Researcher: The target is a colicin D immunity protein domain-containing protein from Mycobacteriales.

Target sequence: MTHQNNAEPQGLTLYEDILRRFISGEIDAPTFESEYLTTFKSEKTRFGPPVFDLLDALFADVDDYVADAQLRAEAGGLDDEQLRQRASATYRRLFTER

Starting minibinder: SKLKEIIIAILKIVIHKLSRFPNPAAEEVKEILEKAKEANMEELKELVKELIEILKQNSKFISERAFKKAEKLLEKAKEELQ

In silico complex, binder last:
């Protein structure tokens, strides 16, 4: 395996940064929701199916996230840690798994 | 009622999600939310129908899962008709 030989595909740098900061706890889940949704919905890059499918699945998880515990109790949805688990899985598949 | 509380919660959630986009749909849902707070069950049923139409017209901004939740609420409202 070569060193950092551009392991992040063109156009994924923002996603790597957003995901890393959320996984590490640098940003909280509401901030991650805002940044991820903004980035994903404004995306102009046409990713191939493996990458796009991962980003789209995480979008569905972000859309299912409900920050307010009372609203979540009434309407369902993911809590902060469930969302972080989904983000961690996506990060691993995009950036650390072969 | 429990159903009304759930619908209000979903409306608040949808308003949040739509507010991230430059379009008027979030304001339409805000109007539905204000009406829902005072709605009886028959009015609430009609408001959920309006929500479903707004979601259809804005499907590129929300997930399929959110759309399915709204449809399920409409079906429950039909079952609770007084």
């Amino acid at each position: 395996m070569t060193h950092q030989n551009n392991a992040e595909p063109q156009g994924l740098t923002l996603y790597e940064d957003i995901l890393r900061r959320f996984i590490s706890g640098e940003i909280d889940a509401p901030t991650f929701e805002s940044e991820y949704l903004t980035t994903f919905k404004s995306e102009k890059t046409r990713f191939g199916p493996p990458v796009f499918d991962l980003l789209d699945a995480l979008f569905a998880d972000v859309d299912d996230y409900v920050a307010d515990a009372q609203l979540r109790a009434e309407a369902g949805g993911l809590d902060d840690e469930q969302l972080r688990q989904r983000a961690s899985a996506t990060y691993r598949r995009l950036f650390t798994e072969r | 009622s429990k159903l009304k509380e759930i619908i209000i919660a979903i409306l608040k959630i949808v308003i949040h999600k739509l507010s991230r986009f430059p379009n008027p749909a979030a304001e339409e849902v805000k109007e539905i939310l204000e009406k829902a707070k005072e709605a009886n069950m028959e009015e609430l049923k009609e408001l959920v129908k309006e929500l479903i139409e707004i979601l259809k017209q804005n499907s590129k901004f929300i997930s399929e899962r959110a759309f399915k939740k709204a449809e399920k609420l409409l079906e429950k409202a039909k079952e609770e008709l007084q």

Modeller: All structures and outcomes here are computed predictions, not measurements, and real binding may differ.

Researcher: In which direction does the binder mutation I62->S shift affinity?

Modeller: Downward, by prediction, so the parent stays. I62 sits in a loop and only grazes target D63, yet with serine the binder has no reliable placement. That slight contact hardly explains the loss; isoleucine may help shape the loop.

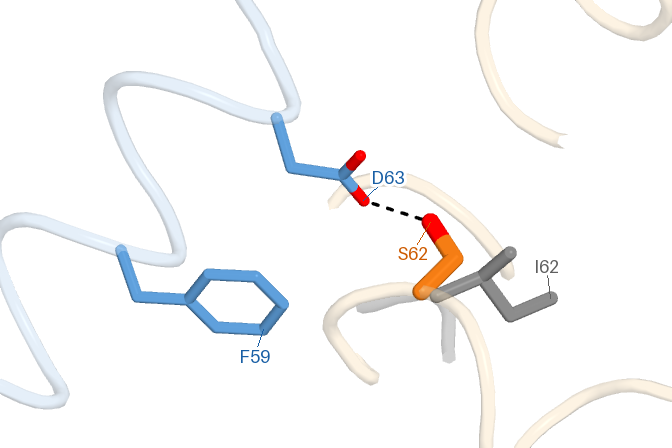
I62->S near target F59 and D63, with the old side chain gray, the new one orange and target residues blue. Here and below, any dashes link polar atoms that lie close in one sampled model; the text goes by what most predictions agree on, which may be fewer bonds.

Researcher: Does the K17->H mutant gain or lose affinity against the parent?

Modeller: It is predicted to lose a great deal. K17, in helix 1, rests against target D63 and hydrogen-bonds to the backbone of target Y65. Histidine leaves the docking uncertain, perhaps because it lacks lysine's reach and steady positive charge.

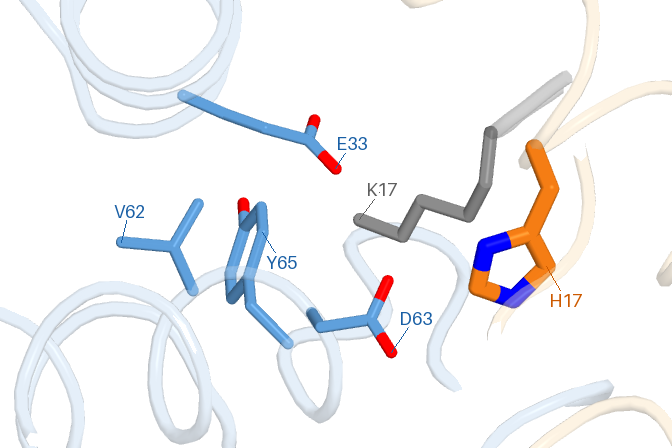
K17->H beside target E33, V62, D63 and Y65.

Researcher: Is R20->Q likely to reinforce the interaction?

Modeller: Yes, it is predicted to, and this mutant becomes the parent. Loop residue R20 lies against target L37. Glutamine keeps that contact and adds a hydrogen bond to target S34, so a shorter, neutral side chain may fit this helix surface better.

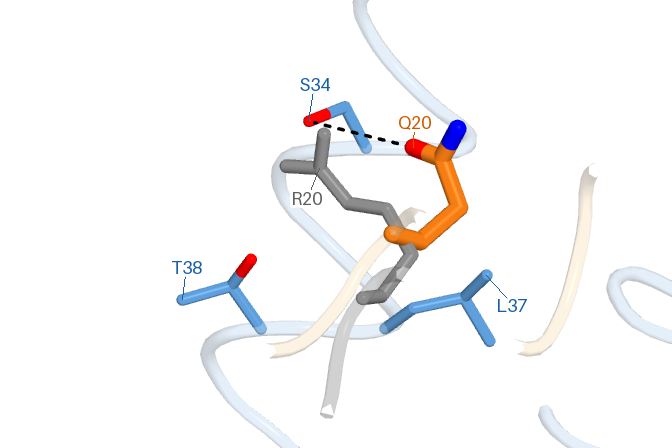
R20->Q with target S34, L37 and T38.

Researcher: Which way does H16->E move affinity?

Modeller: Predicted affinity drops sharply. H16, in helix 1, hydrogen-bonds to target E33. With glutamate no convincing complex emerges, plausibly because a bonding partner gives way to a repelling negative charge.

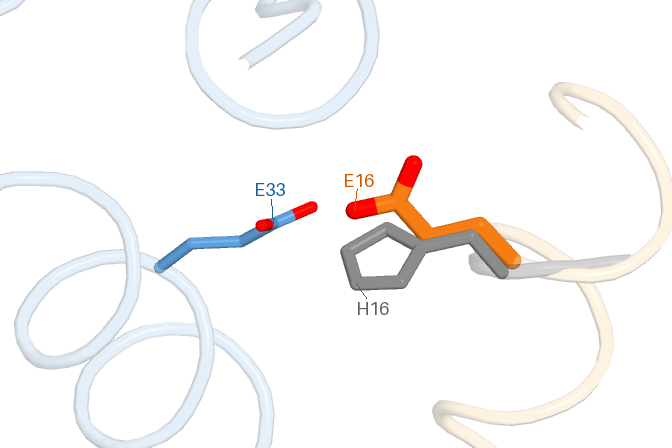
H16->E with target E33.

Researcher: Does R65->K gain or lose affinity?

Modeller: Neither; modelled affinity is about the same, and the parent keeps arginine. From helix 4, R65 forms salt bridges with target D61 and D64 and hydrogen-bonds to the backbone of target A60, but lies near the target's positive R86. Lysine retains only the D64 contacts. Less repulsion may offset the lost bonds, or they may matter little.

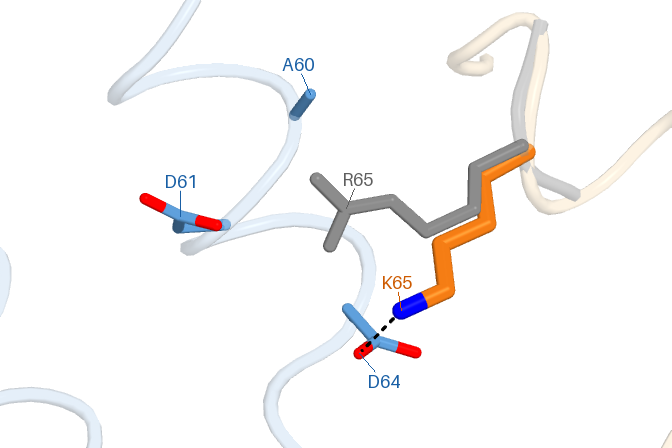
R65->K near target A60, D61 and D64.

Researcher: Would H16->K strengthen the interaction?

Modeller: No, it is expected to undermine it badly. Lysine replaces histidine's hydrogen bond and close packing against target E33 with a salt bridge. That looks favorable, so the loss suggests that the ring's fit matters more than complementary charge.

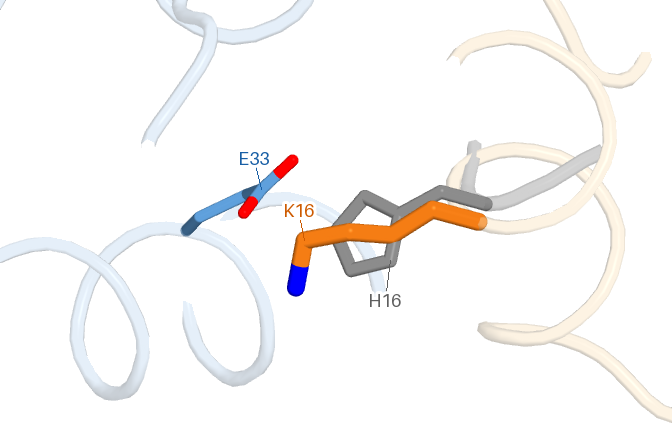
H16->K facing target E33.

Researcher: Where does S63->K take affinity?

Modeller: Far downward, in the prediction. Loop residue S63 nestles against target F59, A60 and D63, hydrogen-bonding to D63 through both backbone and side chain. The mutant has no dependable bound arrangement; long, flexible lysine may be unable to reproduce such close bonding.

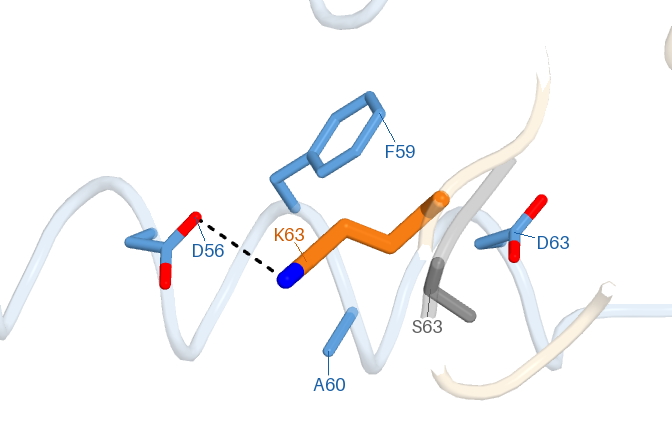
S63->K among target D56, F59, A60 and D63.

Researcher: Is A9->Y a gain or a loss against the parent?

Modeller: A large predicted loss. A9, in helix 1, sits against target E74, and with tyrosine the binder's position becomes uncertain. There is probably too little room for an aromatic ring.

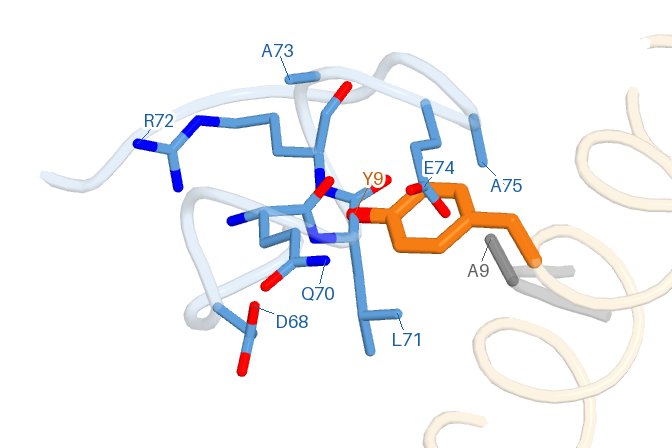
A9->Y laid onto the parent's pose, with target residues including L71, E74 and A75.

Researcher: Is the interaction likely to be reinforced by H16->N?

Modeller: No, it is computed to be much weaker. Asparagine could in principle replace histidine's hydrogen bond to target E33, but no reliable complex appears. With acidic, basic and neutral replacements all faring poorly, histidine's particular geometry seems important.

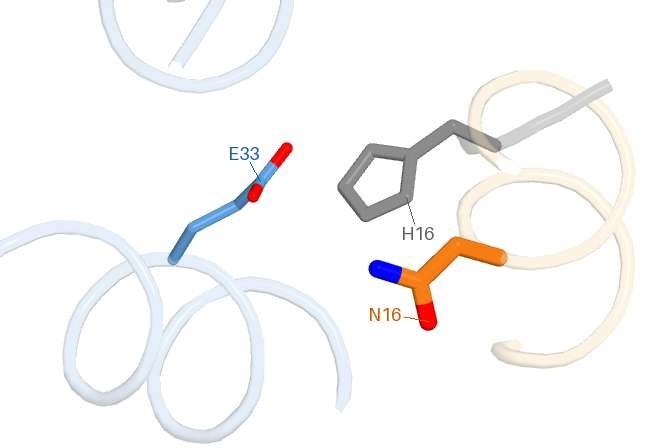
H16->N beside target E33.

Researcher: In which direction does S63->H shift affinity?

Modeller: Neither; predicted affinity is about level, so serine stays. Histidine keeps the packing and the backbone bond to target D63, while its side chain bonds to target D56 instead. Binder R65 loses its contacts with target D64. The new bond may compensate, which could be why histidine is tolerated where lysine is not.

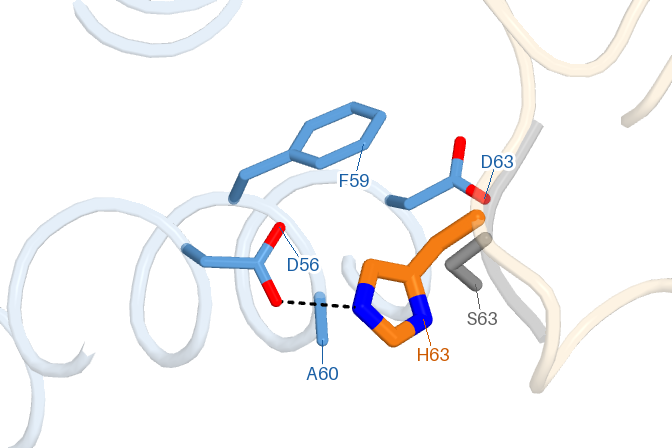
S63->H among target D56, F59, A60 and D63.

Researcher: Does the I6->Q mutant gain or lose affinity?

Modeller: It gains predicted affinity and becomes the parent, keeping Q20. Either residue at this helix 1 position only brushes target E74, although binder A9 now also meets target L71. The contacts do not clearly explain the gain; a polar residue may simply suit the interface's edge.

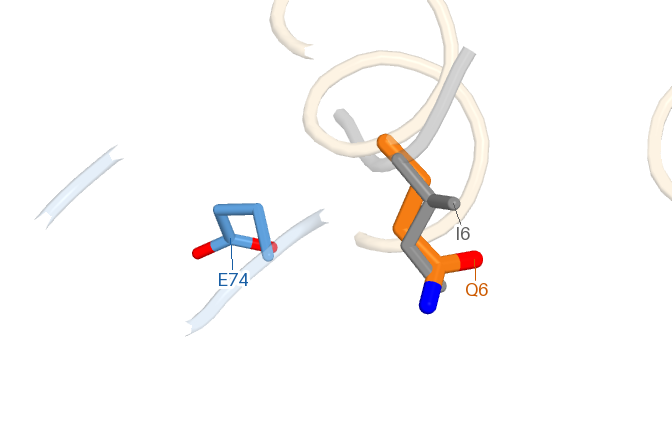
I6->Q near target E74.

Researcher: Does R65->N reinforce the interaction?

Modeller: No, it is expected to leave it much as it is, and R65 stays. Asparagine gives up the salt bridges to target D61 and D64, but still touches D64 and bonds to the backbone of target A60. Elsewhere, binder Q6 gains a bond to the backbone of target E74, and binder F21 meets target L37. A positive charge at position 65 appears dispensable.

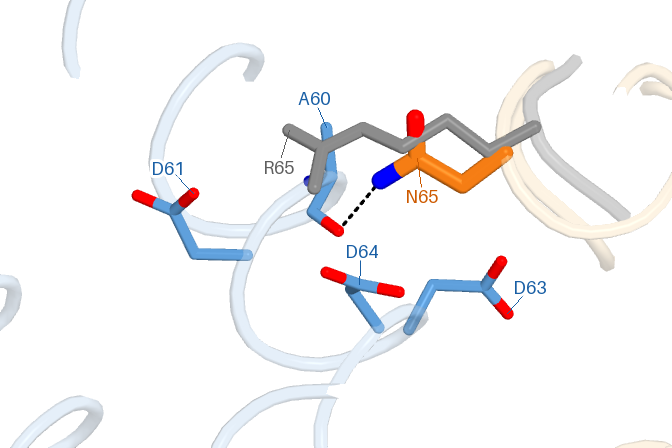
R65->N with target A60, D61, D63 and D64.

Researcher: Which way does affinity go with K2->T?

Modeller: Neither way, by prediction, so the parent is unchanged. Threonine loses the salt bridge from the start of helix 1 to target E74, and binder A9 parts from target L71. Binder S1 picks up a hydrogen bond to E74, possibly making up the difference.

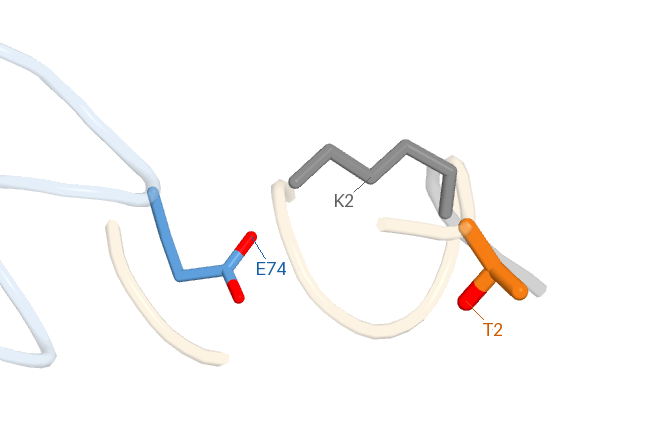
K2->T near target E74.

Researcher: Does F21->P gain or lose affinity against the parent?

Modeller: It is predicted to gain a great deal and becomes the parent. Proline touches target T38 and K41, as phenylalanine does, but its neighbors change. The backbones of binder K17 and Q20 now hydrogen-bond to K41, and Q20 settles against target S34. Some packing is lost, between binder A9 and target L71 and between binder H16 and target E33. Proline restricts the backbone and may hold this loop in a shape that suits K41.

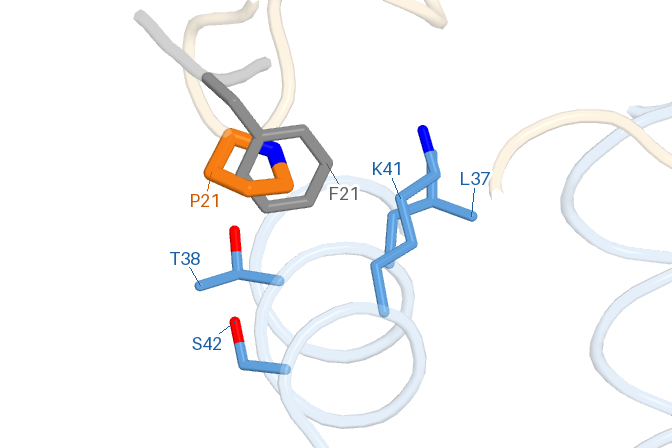
F21->P with target L37, T38, K41 and S42.

Researcher: Is S63->A likely to strengthen the interaction?

Modeller: No, the modelled interaction weakens. Alanine keeps the contacts with target A60 and D63, including the backbone bond, but has no hydroxyl to bond to D63. Small size alone seems insufficient, since both serine and histidine supply a side-chain hydrogen bond.

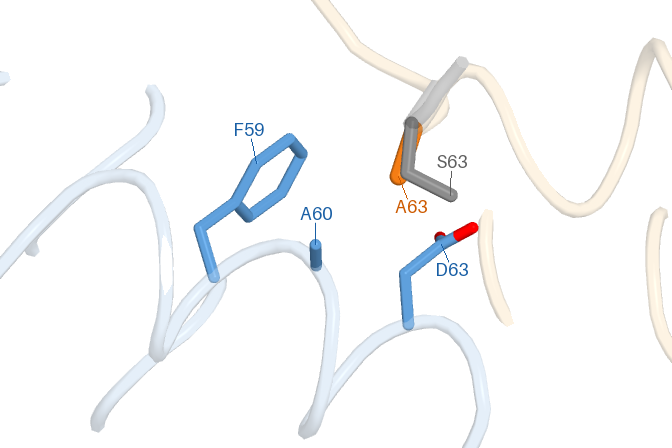
S63->A beside target F59, A60 and D63.

Researcher: How does Q20->D shift affinity?

Modeller: Downward, by prediction, so Q20 stays. Aspartate still lies against target S34 and L37 and even hydrogen-bonds to S34, while binder H16 regains its packing on target E33. However, position 20 loses its backbone bond to target K41. That loss, or added negative charge near an acidic target, may outweigh the gains.

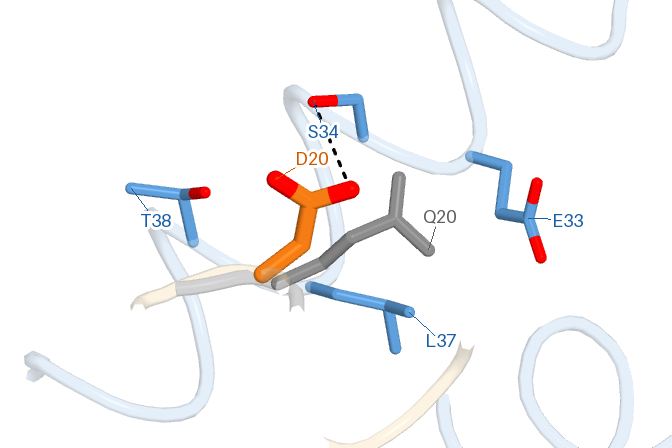
Q20->D with target E33, S34, L37 and T38.

Researcher: Which design ranks best overall?

Modeller: The one carrying I6->Q + R20->Q + F21->P. It has a confidently modelled interface and is predicted to bind far better than the start.

Its sequence: SKLKEQIIAILKIVIHKLSQPPNPAAEEVKEILEKAKEANMEELKELVKELIEILKQNSKFISERAFKKAEKLLEKAKEELQ

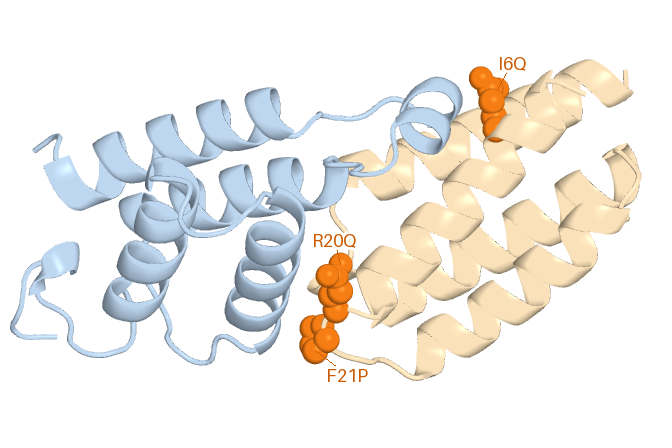
The whole final complex, with the target pale blue, the binder pale orange and the side chains that differ from the start as orange spheres.

Researcher: What does this target want from a binder?

Modeller: The predictions favor precisely placed hydrogen bonds along a largely acidic surface. In helix 1, that means histidine at 16 for target E33, and lysine at 17 to reach E33 and the backbone of target V62 and Y65. Position 9 should stay small against target E74, while binder I13, not varied here, supplies hydrophobic contact with target V66 and L71.

In the loops, they favor neutral glutamine at 20 and proline at 21, with nearby backbone groups engaging target K41. Position 63 suits serine or histidine, bonding to a target aspartate, and 62 does better as isoleucine than serine. Glutamine is preferred to isoleucine at 6, whereas positions 2 and 65 tolerate losing their salt bridges.

They disfavor replacing H16 or K17, bulk at 9, aspartate at 20, and lysine or alanine at 63. Even on this acidic target, added positive charge appears to be no substitute for fit.